# Minibinder replacements against a DsrE family protein

The binder covered a largely helical surface of its target, a DsrE family protein. One stretch of this surface offered methionine, valine and phenylalanine side chains and ran into a loop bearing a lysine and an aspartate. A second helical stretch mixed nonpolar side chains with charged ones.

Target sequence: MLVSNIVTNAQEKTAATSKVNKLTVLWYSGDQMVAERVALMYTGVAKQFKLFDDVSVIIWGPSAKLVAENKVIQAKIKEMMELGIKVNACVTCANLYGVTDQLKALGINVDIMGMPLTNALKAEDTAVLTF

Starting minibinder, 72 residues: SRPLEGIAEAYERVEKKDTDFLSDNLMFMLRMYNRYFGEGDERFVELLREIARDSKNEDVRRLAAELLREHQ

Backbone model:
């Protein structure tokens, strides 16, 4: 059975089964409560509950600083990667905050994220969610 | 179902190496499944019985027992 979060209007009968099987979470907030209780929790659940086949995170903005500086968040990121969640960070933001090496040391894919995000937003099989 | 498979795998992970991250997520998944998918699902009920009986995590055991009572 395919279980997916359909972002389209649920009040109308869809013509076909949802093709959305990928989730990209754009995580910008530097707030620890948002990270622990919302952004990382849902991302973890989405993967573990098999709601999506492919789950990715893009760390973009103040969240990069939070990840570099907070051991609790770092432990959760490690657990997410062990679950098979792809964790990426915008290299431009990481450079701006001076945390690029710290993020790379955690195993995060630190690279240019503009086209990956754009491709996710345009992809028919991908939902994009931001926190 | 794939969500139910996910719960079973999440339970195995908690029992192998428990962390607050894993047990919190498992409990969230148990509540979500019970609320949205669990009515009349005998495989879920059997999993709840196993968890309530066997889990090393007290909070997980208590939640499973609570949810199981809703199916009796």
């Amino acid at each position: 059975m395919l279980v997916s979060n359909i972002v389209t209007n649920a009040q109308e009968k869809t013509a076909a089964t949802s093709k959305v099987n990928k989730l990209t979470v754009l995580w910008y907030s530097g707030d620890q409560m948002v990270a622990e209780r919302v952004a990382l929790m849902y991302t973890g659940v989405a993967k573990q509950f098999k709601l999506f086949d492919d789950v990715s995170v893009i760390i973009w903005g103040p969240s990069a600083k939070l990840v570099a500086e907070n051991k609790v968040i770092q432990a959760k990121i490690k657990e997410m990667m062990e679950l098979g969640i792809k964790v990426n960070a915008c290299v431009t933001c990481a450079n701006l905050y001076g945390v690029t090496d710290q993020l790379k040391a955690l195993g995060i894919n630190v690279d240019i994220m503009g086209m990956p995000l754009t491709n996710a937003l345009k992809a028919e099989d991908t939902a994009v969610l931001t926190f | 179902s794939r969500p139910l498979e996910g719960i079973a795998e999440a339970y195995e992970r908690v029992e192998k190496k428990d962390t607050d991250f894993l047990s919190d997520n498992l409990m969230f998944m148990l509540r979500m499944y019970n609320r949205y998918f669990g009515e009349g699902d005998e495989r879920f009920v059997e999993l709840l019985r196993e968890i309530a009986r066997d889990s090393k995590n007290e909070d997980v055991r208590r939640l499973a027992a609570e949810l199981l009572r809703e199916h009796q």

In the starting design, binder helix 1 met target F49, K50, D53 and L83, and the following loop reached target E79. Binder helix 2 ran from the patch of target K76, E79, M80 and L83 across to target M41, V45, Q48 and F49.

Nothing here was measured: the structures were predicted, and every binding outcome was deduced from them. Each mutant was built on and compared with the template, meaning the best design up to that point. All replacements were in the binder.

## 1. L22F

Binder L22, in helix 2, only grazed target Q48 and E79. Phenylalanine in its place was predicted to strengthen binding, and L22F entered the template. The ring lay against target E79 and L83, and binder K17 gained a salt bridge with target E82. The larger side chain probably spanned a gap that leucine left open, covering L83 and the nonpolar stem of E79.

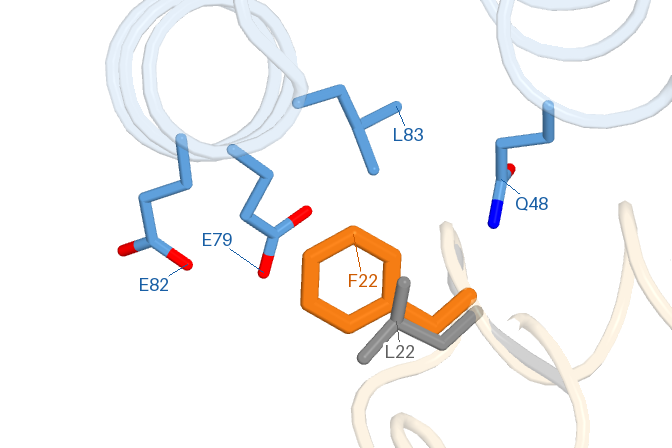
L22F, with the old side chain in gray, the new one in orange, and target Q48, E79, E82 and L83 in blue. Each close-up shows one of several predicted models, with close polar atoms joined by dashes; the text counts only contacts that most of the models share.

## 2. E9K/A10L

In helix 1, binder E9 formed a salt bridge with target K50, while A10 had marginal contact with target Q48. Predicted affinity decreased sharply, and the pair was discarded. No reliable bound arrangement emerged. Lysine may have repelled target K50, or leucine may have crowded the interface, but the two effects could not be separated.

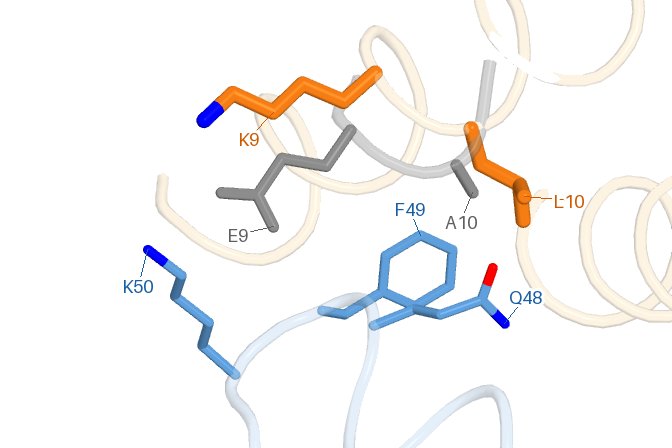
E9K/A10L with target Q48, F49 and K50.

## 3. E9R

This replacement changed only binder E9, the salt-bridge partner of target K50. It was predicted to weaken binding, so E9 stayed. The arginine found no lasting partner on the target, although binder N25 gained contact with target G44 and a hydrogen bond to the backbone of target V45. Trading an attractive charge pair for a positive charge near K50 probably outweighed those gains.

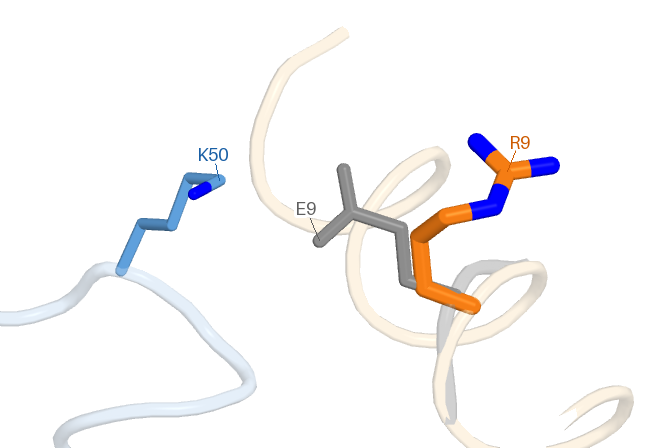
E9R shown with target K50.

## 4. F21E

Binder F21, in helix 2, rested against target L40, K76, E79 and M80. Glutamate was predicted to be very harmful and was not kept. The complex could not be modelled with confidence. A carboxylate would likely be costly to bury against target L40 and M80, and it would also face the like charge of target E79.

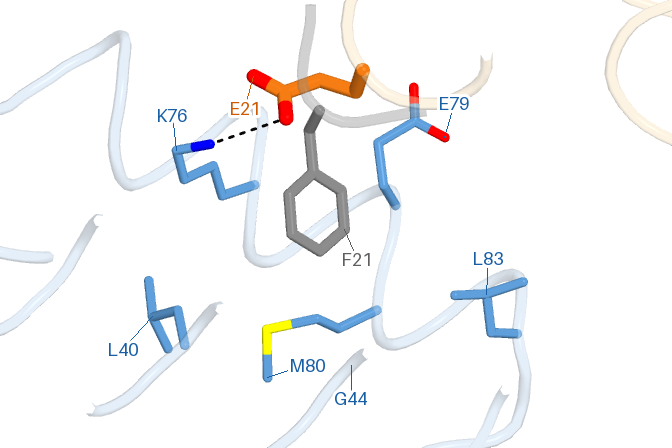
F21E with target L40, G44, K76, E79, M80 and L83.

## 5. A10R/F28H

Binder A10 in helix 1 brushed target Q48, and F28 in helix 2 lay on target V45. Together the replacements were predicted to diminish binding greatly, leaving the template as it was. The binder had no dependable placement on the target. Arginine may have been too bulky for the alanine site, or histidine too polar to cover V45, but neither was tested alone.

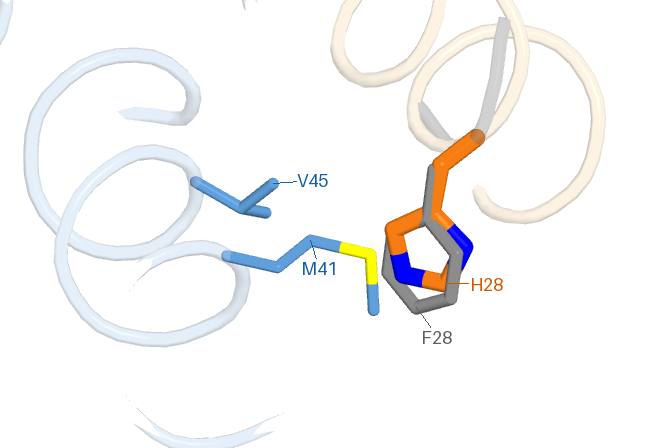
F28H with target M41 and V45, the mutant superimposed on the template's pose.

## 6. E39Y

Binder E39 sat in the loop after helix 2, without persistent contact with the target. Tyrosine was predicted to be harmless but offered no advantage, so the template retained glutamate. The new side chain also failed to engage the target, which probably explained why such a different chemistry mattered so little.

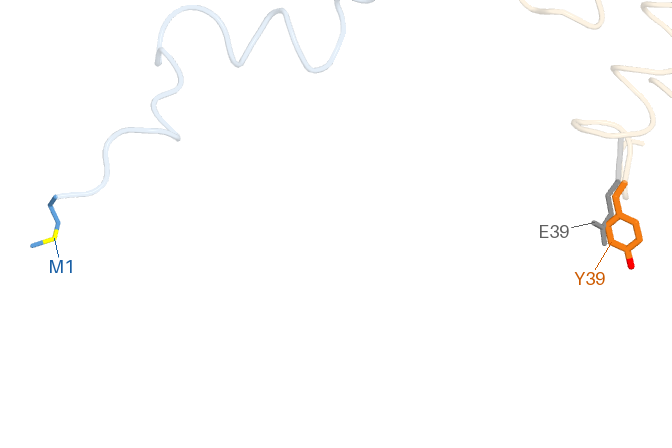
E39Y shown with target M1.

## 7. F21S

Serine replaced the binder ring that contacted target L40, K76, E79 and M80. Predicted affinity decreased, and the mutant was set aside. S21 made only glancing contact with target K76 and E79 and no longer reached L40 or M80. The small polar side chain presumably left this nonpolar patch poorly covered, though without the charge that glutamate had brought.

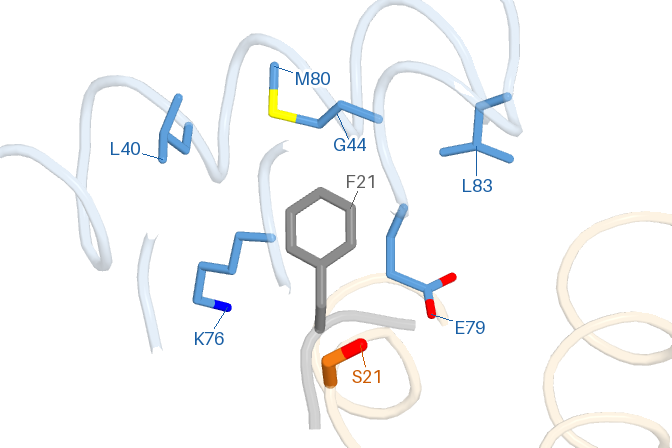
F21S with target L40, K76, E79, M80 and their neighbors.

## 8. F21Y

This replacement added a hydroxyl to binder F21, whose ring sat among target L40, K76, E79 and M80. It was predicted to boost binding, and the template now carried F21Y/L22F. Tyrosine preserved all those contacts and formed a hydrogen bond to the backbone of target L40. The likely benefit was a polar anchor at the ring's tip, obtained without giving up nonpolar coverage.

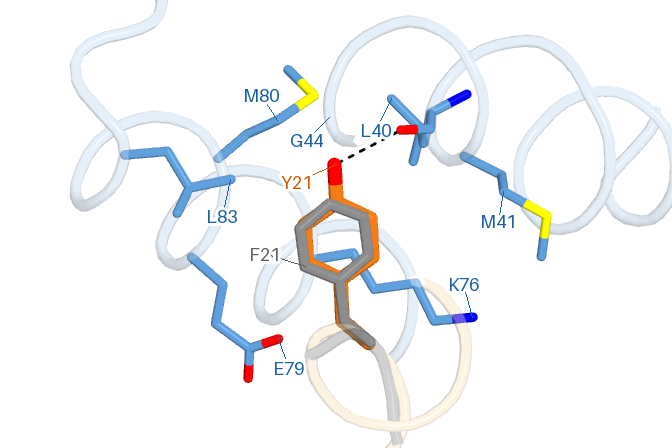
F21Y with target L40, M41, G44, K76, E79, M80 and L83.

## 9. N25W

Binder N25, in helix 2, touched target V45 and hydrogen-bonded to target Q48. With tryptophan there, predicted affinity decreased steeply, so N25 was retained. The prediction gave no trustworthy pose. The bulky indole probably could not fit where the helices approached each other, and it was unlikely to reproduce the amide's bond to Q48.

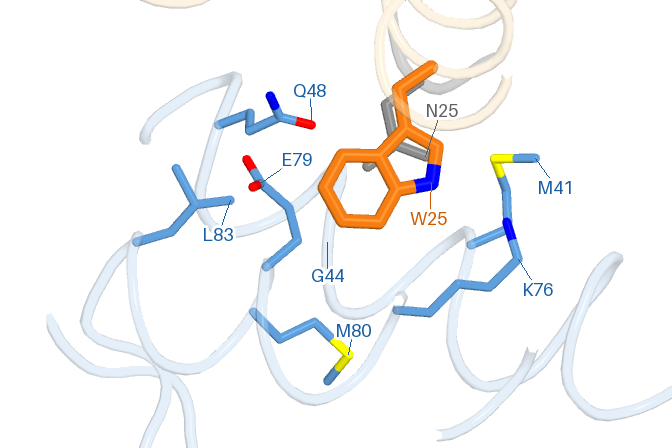
N25W amid target residues including M41, G44, Q48 and M80.

## 10. P3Q/Y21F

Binder P3, early in helix 1, leaned on target F49. Binder Y21 contacted target L40, K76, E79 and M80 and bonded to the L40 backbone. Predicted affinity was about unchanged, and the template stood.

Q3 still touched target F49 and added hydrogen bonds to the backbone of F49 and K50, while F21 lost both interactions with target L40. The binder shifted, its F37 meeting target F49 and its M29 leaving target V45. Since mutant 8 had favored tyrosine, the glutamine may have offset the loss of the hydroxyl, although the shift made that reading uncertain.

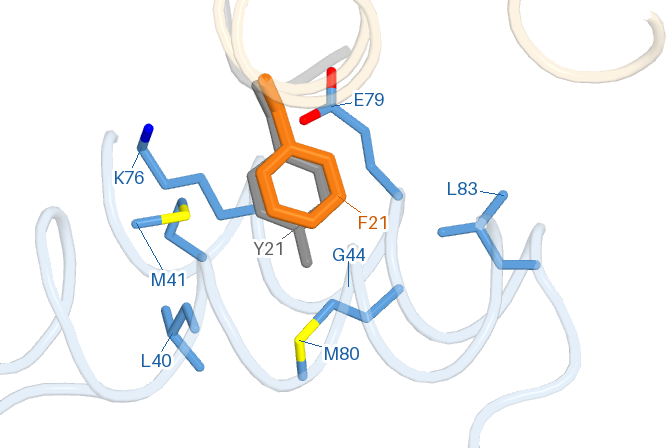
Y21F with target L40, G44, K76, E79, M80 and nearby residues.

## 11. F22W

Binder F22 lay against target E79 and L83. Enlarging it to tryptophan was predicted to weaken binding severely, and phenylalanine remained. W22 contacted target E79 and E82 but no longer L83. The larger ring apparently exchanged a nonpolar partner for an acidic one, a poorer match for a mostly hydrophobic side chain.

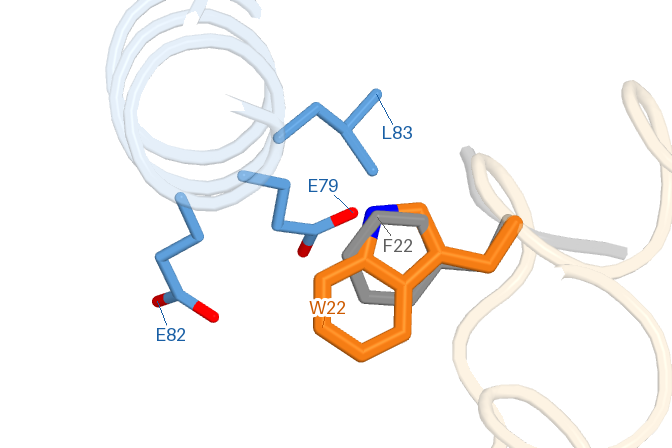
F22W beside target E79, E82 and L83.

## 12. R2F/A10V

Binder R2, at the start of helix 1, lay along target K50 and formed a salt bridge with target D53, while A10 scarcely reached target Q48. The pair was predicted to be highly harmful and was dropped. No convincing complex was obtained. Phenylalanine could not supply the salt bridge, and branched valine suits a helix less well than alanine, so either might have contributed.

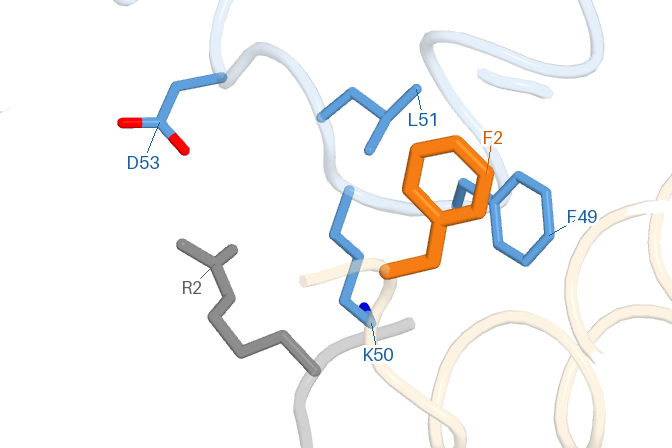
R2F with target F49, K50, L51 and D53, the mutant overlaid on the template's pose.

## 13. Y21L

Binder Y21 bonded to the backbone of target L40 while contacting L40, K76, E79 and M80. A large decrease in predicted affinity followed its replacement by leucine, so tyrosine stayed. L21 reached only target E79 and M80. Hydrophobicity alone seemed insufficient here, since leucine lacked the ring's length and flat face as well as the hydroxyl.

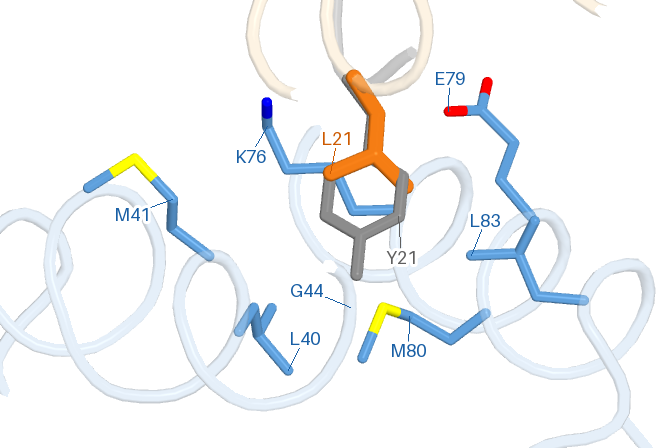
Y21L among target residues including L40, K76, E79 and M80.

## 14. R2P/Y21F

Binder R2 touched target K50 and paired with target D53, while Y21 occupied the patch around target L40 and M80. This mutant was predicted to diminish binding and was not carried forward. P2 kept contact with K50 but lost the salt bridge, and F21 retained target K76, E79 and M80 but lost L40. Binder F37 gained contact with target F49. The missing hydroxyl probably accounted for some of the decline, judging from mutant 8, leaving proline's share unclear.

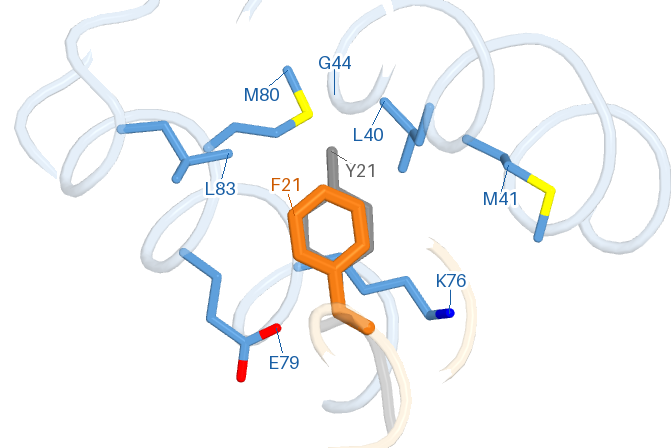
Y21F shown with target L40, M41, G44, K76, E79, M80 and L83.

## 15. P3I

Binder P3 rested on target F49. Isoleucine was predicted to weaken binding greatly, and the template did not change. I3 touched both target F49 and L51, but binder Y33 lost its contact with F49. The branched side chain may have disturbed the cluster around that ring, so that reaching one more target residue did not yield a better overall fit.

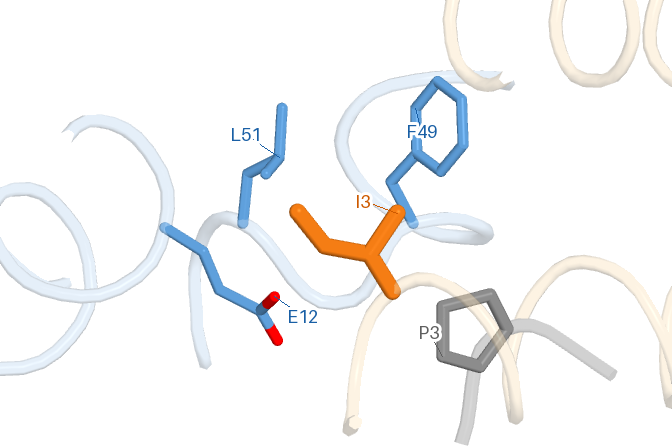
P3I with target E12, F49 and L51.

## 16. T19N

Binder T19, in the loop before helix 2, lay against target E79 and hydrogen-bonded to it. Asparagine was predicted to be very harmful, and threonine was kept. N19 made the same kinds of interaction with E79, so the contacts did not explain the result. Threonine might have helped shape the entry into helix 2, but that remained a conjecture.

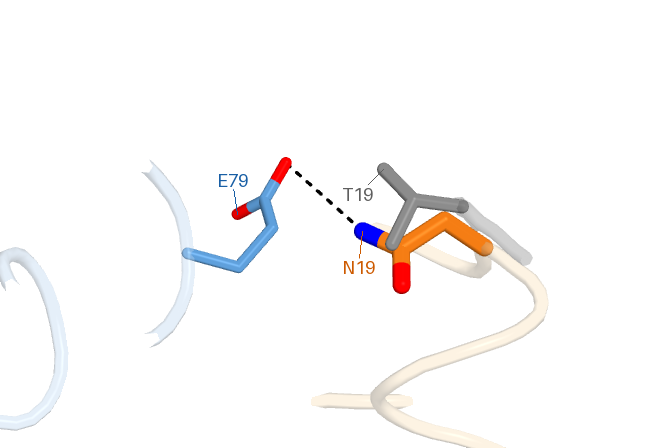
T19N beside target E79.

## 17. P3Q/M32V

Binder P3 in helix 1 and M32 in helix 2 both contacted target F49. Predicted affinity increased, and both replacements joined the template. Q3 and V32 each kept contact with F49, and Q3 added hydrogen bonds to the backbone of target F49 and K50.

Those bonds, which proline's side chain cannot make, had also appeared in mutant 10 and offered a plausible explanation. The compact valine might also have fitted better beside the ring. Neither replacement was tried alone, so the gain belonged to the pair.

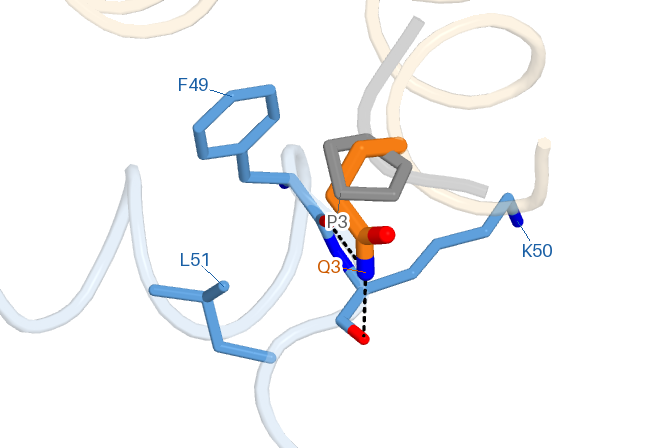
P3Q with target F49, K50 and L51.

## 18. F28M

Binder F28 covered target M41 and V45. Methionine was predicted to be harmless, with no clear gain, and was not adopted. M28 held on to V45 but lost M41. This suggested that a flexible nonpolar side chain over V45 could serve about as well as an aromatic one.

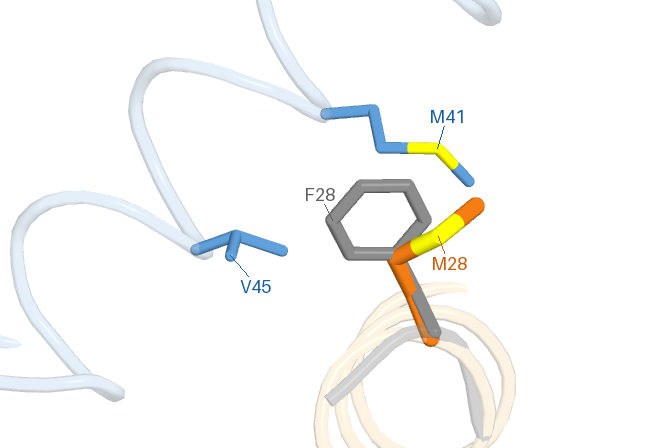
F28M beside target M41 and V45.

## 19. F22L

Binder F22, in contact with target E79 and L83, was returned to the original leucine. The reversal was predicted to weaken binding, so F22 stayed. L22 only skimmed target Q48, E79 and L83, and the salt bridge between binder K17 and target E82 disappeared. This mirrored mutant 1 and supported the inference that the ring both filled a gap and favored the neighboring charge pair.

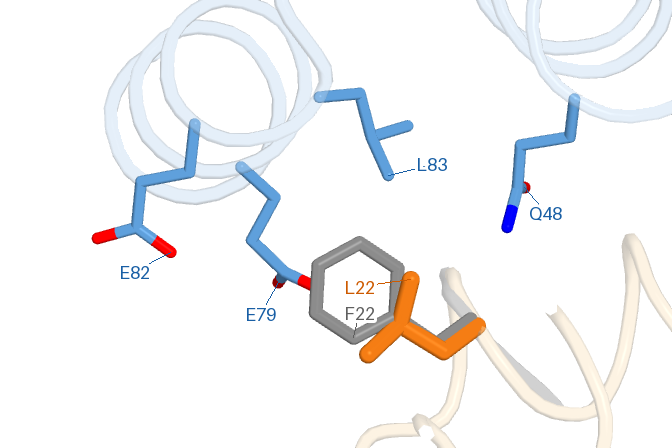
F22L with target Q48, E79, E82 and L83.

## The best design

Mutant 17 was the best overall, differing from the start by P3Q/F21Y/L22F/M32V. It was predicted to bind much more strongly than the starting design, and its interface was modelled with confidence.

Final sequence: SRQLEGIAEAYERVEKKDTDYFSDNLMFMLRVYNRYFGEGDERFVELLREIARDSKNEDVRRLAAELLREHQ

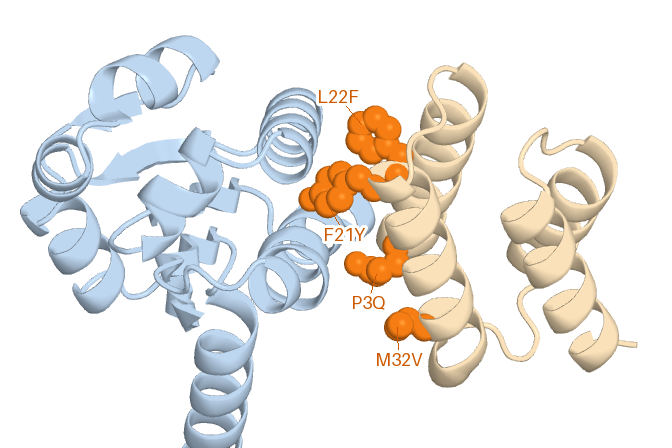
The whole final complex, with the target in pale blue, the binder in pale orange and the side chains of P3Q/F21Y/L22F/M32V as orange spheres.

## What the predictions favored for this target

The predictions favored two adjacent aromatic residues in binder helix 2. Tyrosine at position 21 covered target L40, K76, E79 and M80, and in the final design it hydrogen-bonded to the backbone of target L40 and G44. Phenylalanine at position 22 reached target L83, where leucine seemed too small and tryptophan too large. Farther along, the compact amide of binder N25 suited target Q48, and position 28 accepted either phenylalanine or methionine over target V45.

Target F49 formed another center of the interface, surrounded by binder Q3, I7, M29, V32 and Y33, with glutamine at 3 and valine at 32 favored as a pair. Complementary charges bordered these patches: binder R2 with target D53, binder E9 with target K50, and binder K17 with target E82.

The predictions argued against glutamate, serine or leucine at binder position 21, a positive charge at 9, isoleucine at 3, asparagine at 19 and tryptophan at 25. Every mutant that removed binder R2 or enlarged A10 also lost predicted affinity. Each of those carried a second replacement, so keeping arginine at 2 and alanine at 10 was a cautious choice rather than an established requirement.